The target is the CS1 type fimbrial major subunit of Enterobacterales: MKKILSCSLLSAAMLTFASAHAVTKNITVTASIDPTVDITLADGTVLPDTIAMQYVVGSGLGTVSKDVKLWSNSTTADLNVALASSPELSASTTTTTIPLTVTLNGTALSTTKSTLSYATYFPNGITNGSITIPLAISQTTKGVVSTAGEYSGTVSLILSQATSS

The starting design is a minibinder of 73 residues: MKIIERKIYDPETGREYREFEFFDSKGRRLIARFPIRADVSEEEVKRKLEEFIKNLRKFDPEFKNLTILFIKI

The site centres on the target strand running from G153 to L159. The binder's fourth strand pairs with it, and on its other edge with target D49 and I51. The binder's helix lies across target A84 to E88, while its third strand and the following loop reach target E150, S152 and S92. All structures and binding outcomes here come from computation rather than experiment. Each mutant is made from, and compared with, the best design so far, called the incumbent.

The first mutant changes F to L at position 70, and predicted binding deteriorates. In the binder's fourth strand, F70 rests against target T154 and S156. Leucine offers neither the broad ring nor a polar group for these hydroxyl-bearing residues, which may be why the mutant cannot be placed reliably.

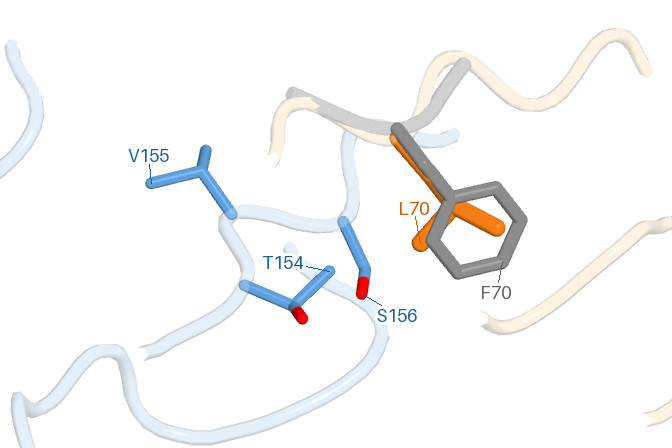
F to L at position 70 beside target T154, V155 and S156, with the old side chain gray, the new one orange and the target's residues blue. Dashes in these pictures mark polar contacts in a single prediction; the discussion ignores those that don't recur across predictions.

For F to H at position 34, F to Y at 59, I to V at 71 and I to R at 73, predicted binding is down. The original residues all pack against the target, I73 among the hydrophobic M53, L89 and I137. A charge would plausibly be costly there, but no dependable complex emerges and no mutation can be singled out.

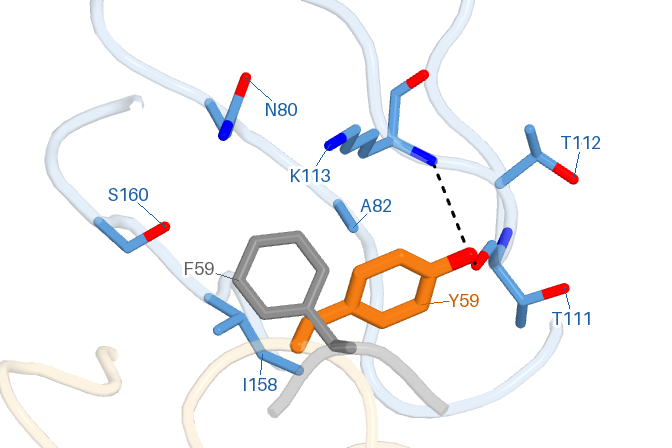
F to Y at position 59, near target N80, A82, K113 and I158.

The outcome of F to W at position 34, D to E at 39, K to R at 48 and N to K at 55 is a predicted loss of binding. Every side chain grows, which could crowd the interface, and lysine replaces the amide that hydrogen-bonds to the backbone of target A84. The binding mode becomes uncertain, leaving the cause open.

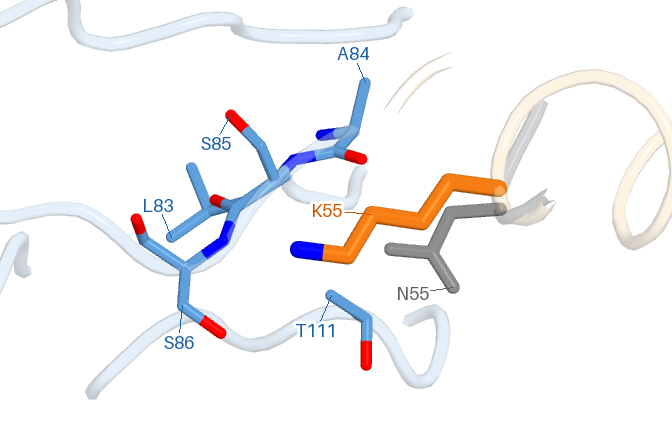
N to K at position 55, overlaid on the earlier pose near target A84, S85 and T111.

With T to E at position 13, E to L at 51, L to R at 66 and I to G at 68, modelled binding weakens. Leucine cannot reproduce the hydrogen bonds from binder E51 to target S86, and glycine may loosen the pairing strand. These remain conjectures, since this mutant also lacks a trustworthy placement.

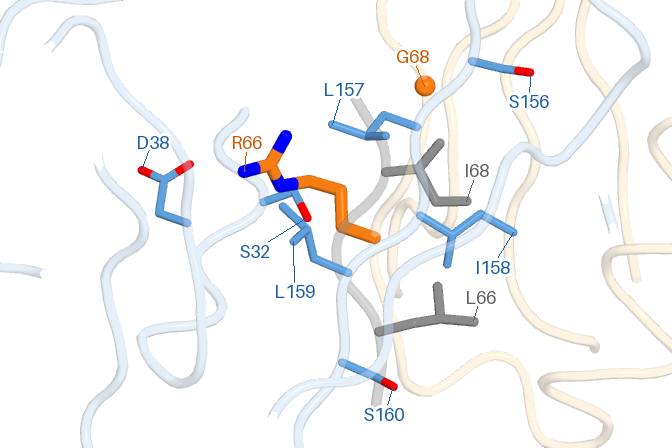
L to R at position 66 and I to G at 68, overlaid on the earlier pose near target L157, I158 and S160.

For T to I at position 67 and L to Y at 69, predicted binding is up. Both fourth-strand positions keep their backbone pairing. Isoleucine gives up a hydrogen bond to target V37 but still packs against it, while tyrosine adds contact with target I39 and a hydrogen bond to D38. Fuller coverage of this largely hydrophobic patch may explain the gain, and the pair enters the incumbent.

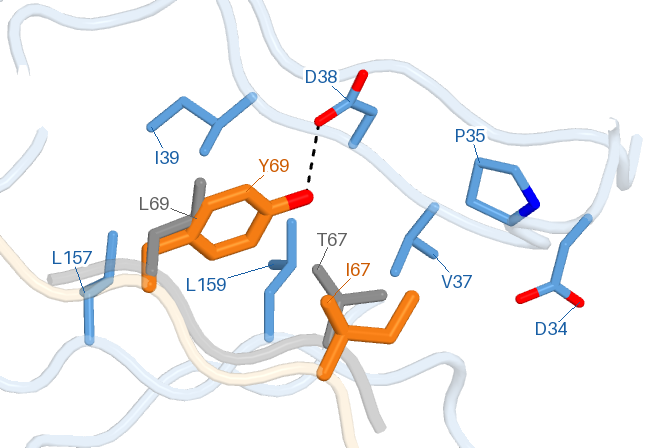
L to Y at position 69 and T to I at 67, beside target V37, D38 and I39.

Changing I to V at position 68 brings a predicted loss of binding. Valine settles against target I158, which isoleucine only grazes, but binder F34 and P35 lose their hold on target T154. The cost may lie in that distant change, as the local contacts do not account for it.

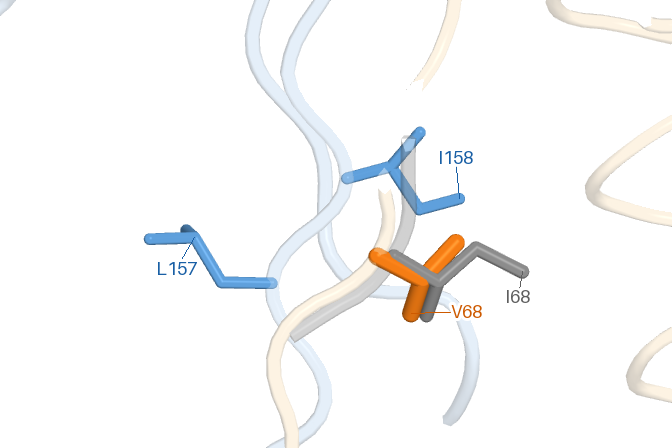
I to V at position 68, beside target L157 and I158.

With E to D at position 12, R to G at 15, R to V at 37 and V to I at 40, predicted binding deteriorates sharply. Both binder arginines form salt bridges with target E150 in the starting design, and neither replacement can. Removing these charges is a plausible cause, although the mutations come together and yield no credible pose to inspect.

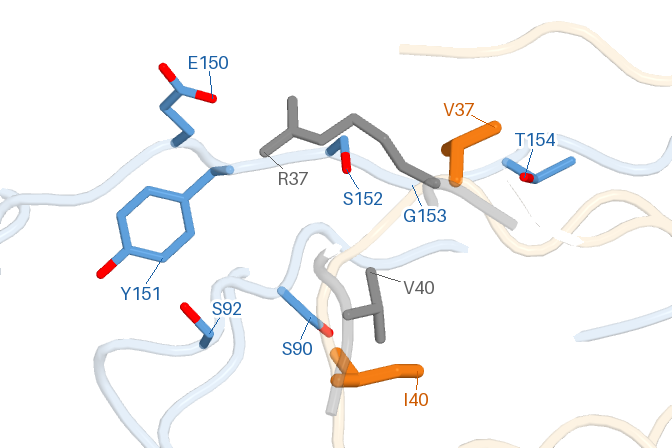
R to V at position 37 and V to I at 40, near target E150 and S152.

For E to W at position 43 and N to V at 55, both in the helix, computed binding is down. Tryptophan finds no lasting partner where glutamate touches target T95. Valine preserves the packing on target A84 and T111 but not the hydrogen bond to the A84 backbone, and binder R37 loses its bridge to target E150. Any of these losses could contribute.

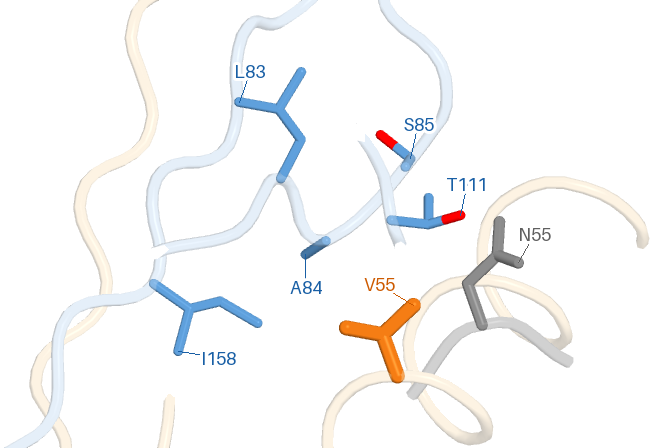
N to V at position 55, beside target A84, S85 and T111.

The outcome of F to L at position 34 and L to V at 56 is weaker predicted binding. Leucine fails to keep the ring's contact with target T154, while position 56 stays marginal to the interface. The salt bridges from binder R37 and K48 also vanish, suggesting that the smaller side chains alter how the binder sits.

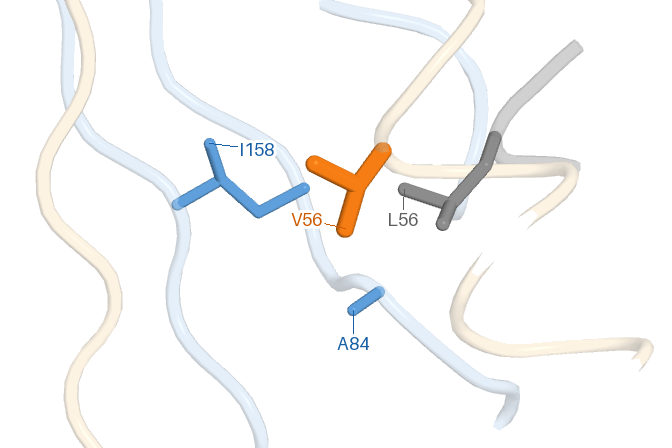
L to V at position 56, near target A84 and I158.

With D to S at position 39, E to I at 44, L to Q at 66 and I to V at 68, predicted binding improves greatly. Binder D39 lies near target E150 and binder E44 near target E88, so two likely repulsions disappear. Serine hydrogen-bonds to target S92 and pairs with the T93 backbone, while isoleucine packs on target S90 and T95. Glutamine meets target S160 instead of I158, which valine now contacts. All four are carried forward, though valine, unfavourable alone earlier, may be a passenger.

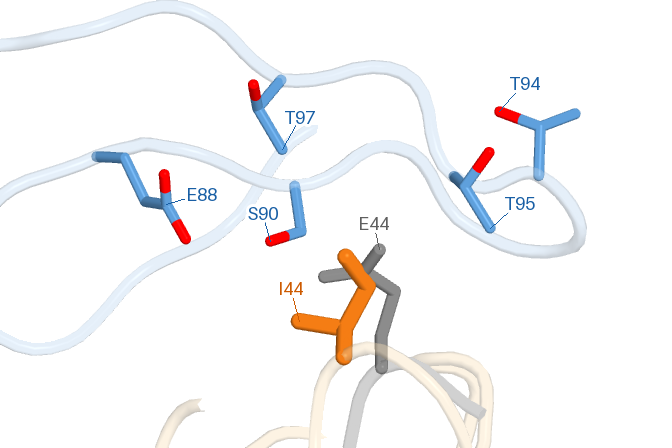
E to I at position 44, near target E88, S90 and T95.

For F to N at position 70, predicted binding is up. Asparagine retains contact with target T154 and adds a hydrogen bond to S156, while binder K72 gains a salt bridge to target D49. The amide apparently complements this polar surface in a way leucine could not, although leucine was tried on an earlier background. This mutant becomes the incumbent.

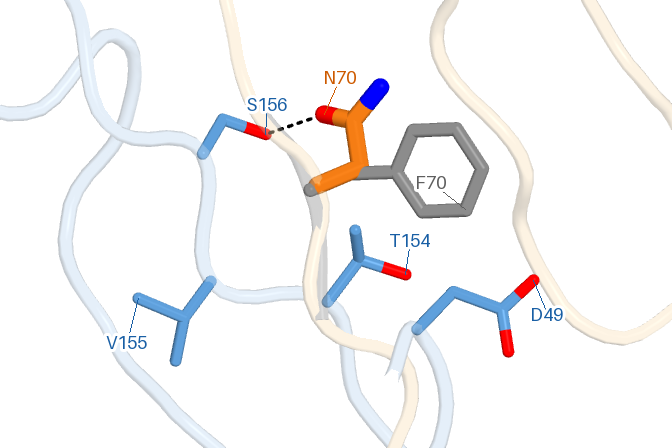
F to N at position 70, beside target D49, T154 and S156.

Changing E to K at position 12 makes no real difference to predicted binding. Neither residue engages the target consistently from this binder loop, so the charge reversal probably goes unfelt. The incumbent stands.

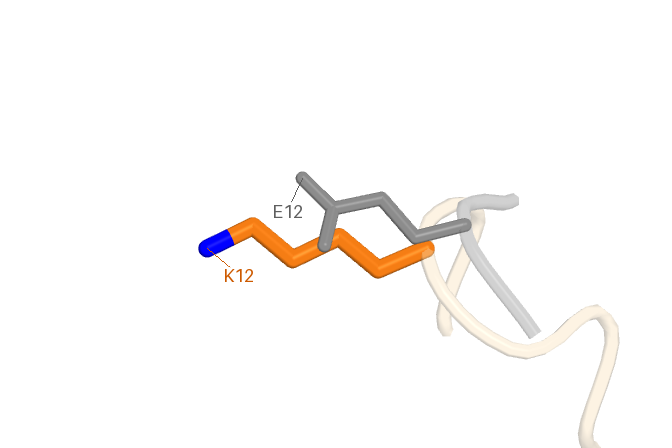
E to K at position 12, with no target residue close enough to draw.

With N to L at position 65 and Y to F at 69, predicted binding deteriorates severely. The binder shifts and its strand slips by two residues: position 65 pairs with target L159 instead of Q161, and position 69 with V155 instead of L157. Phenylalanine lacks the hydroxyl that in the incumbent bonds to the backbone of target L47, but the new leucine could equally drive the slip by seeking hydrophobic contact.

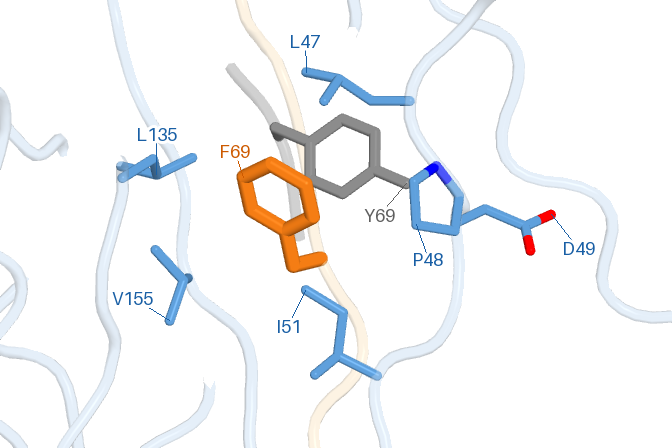
Y to F at position 69 near target L47, I51, L135 and V155, with the old binder overlaid on the new pose.

For K to E at position 54 and Y to I at 69, modelled binding is flat, and the incumbent stays. Position 54 has no persistent target partner. Isoleucine loses target L47 but keeps the packing on I39 and the pairing with L157. The tyrosine hydroxyl therefore seems dispensable, and its removal alone is an unlikely explanation for the preceding slip.

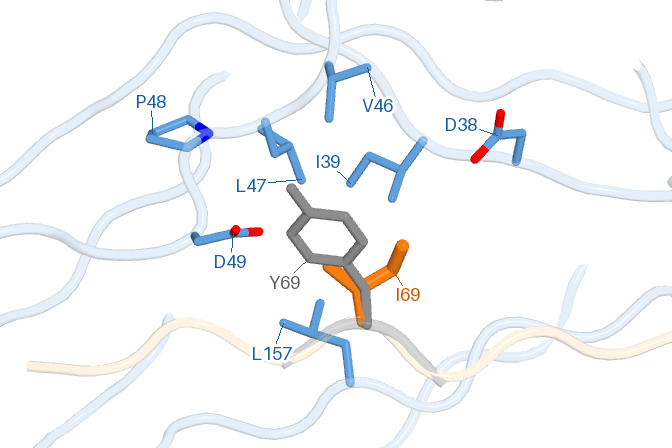
Y to I at position 69, beside target I39, L47 and L157.

The outcome of K to E at position 58, F to W at 59, K to H at 72 and I to F at 73 is a large predicted loss of binding. Glutamate forfeits a hydrogen bond to the backbone of target T111, and histidine the salt bridge to target D49. Tryptophan keeps the same neighbours, while phenylalanine also reaches target I51 and V155. Lost polar contacts or crowding by the larger rings could be responsible.

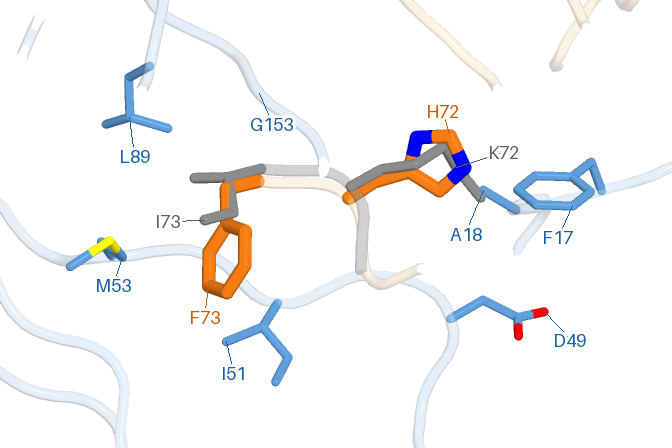
I to F at position 73 and K to H at 72 near target D49, I51, M53 and L89, with the old binder overlaid on the new pose.

With R to K at position 15, predicted binding persists essentially unchanged, and the mutation is not retained. This second-strand residue now only brushes target E150, and lysine preserves both the charge and that slight contact.

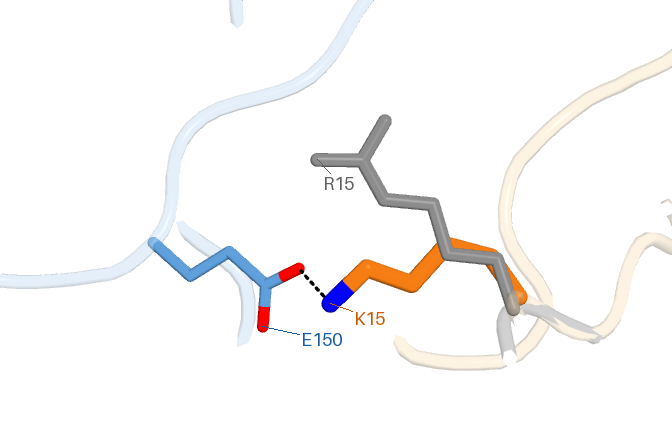
R to K at position 15, near target E150.

For K to Q at position 48, predicted binding is about level, so lysine stays. Glutamine trades the salt bridge with target E88 for hydrogen bonds to S85 and E88, and keeps the bond to the S86 backbone. Hydrogen bonding appears to compensate for the missing charge.

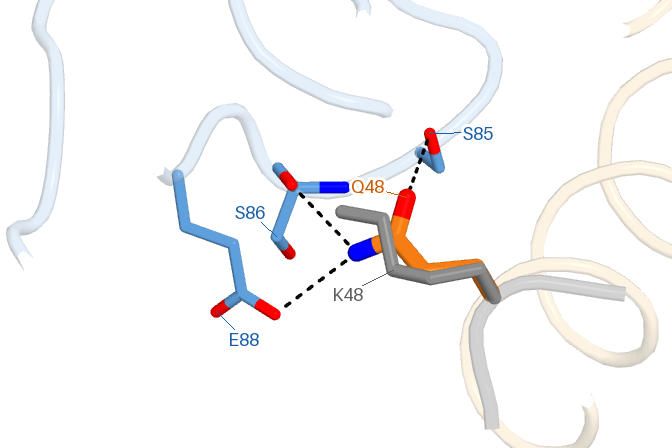
K to Q at position 48, beside target S85, S86 and E88.

The best design overall is the mutant that introduces N70. It carries S39, I44, Q66, I67, V68, Y69 and N70, has a confidently modelled interface, and is predicted to bind far better than the starting design: MKIIERKIYDPETGREYREFEFFDSKGRRLIARFPIRASVSEEIVKRKLEEFIKNLRKFDPEFKNQIVYNIKI

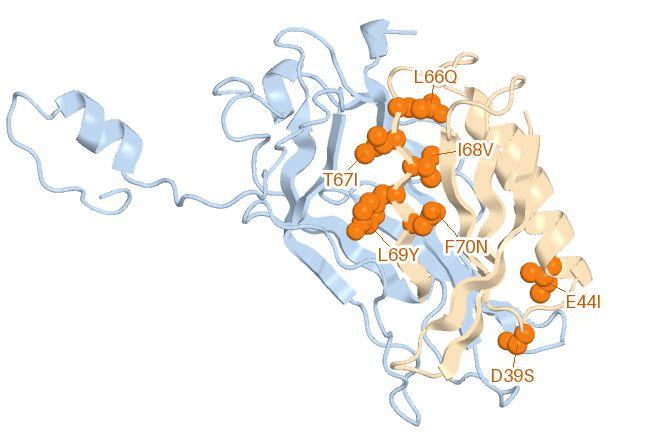
The final complex, with the target pale blue, the binder pale orange and the side chains that differ from the start shown as orange spheres.

For this target, the predictions favour a binder strand that pairs in register along target G153 to L159. One face presents hydrophobic side chains: isoleucines at binder positions 67, 71 and 73, and tyrosine or isoleucine at 69. On the other, asparagine at 70 bonds to target S156 and lysine at 72 reaches target D49.

Around this strand, the preferred design keeps binder F34 on target T154, F59 over target A82 and I158, and R37 opposite target E150. Its helix supplies hydrogen bonds to the target backbone from E51, N55 and K58, with either lysine or glutamine serving at 48. Neutral residues at binder positions 39 and 44 accompany the largest predicted gain, whereas positions 12 and 54 tolerate charge reversal.

The predictions argue against acidic side chains near target E88 and E150, stripping the binder's positive charges opposite E150 and D49, and placing arginine or a bulky ring at position 73. Because these warnings come from combined mutations, they are less secure than the result at position 70, where single changes favour asparagine and disfavour leucine relative to phenylalanine.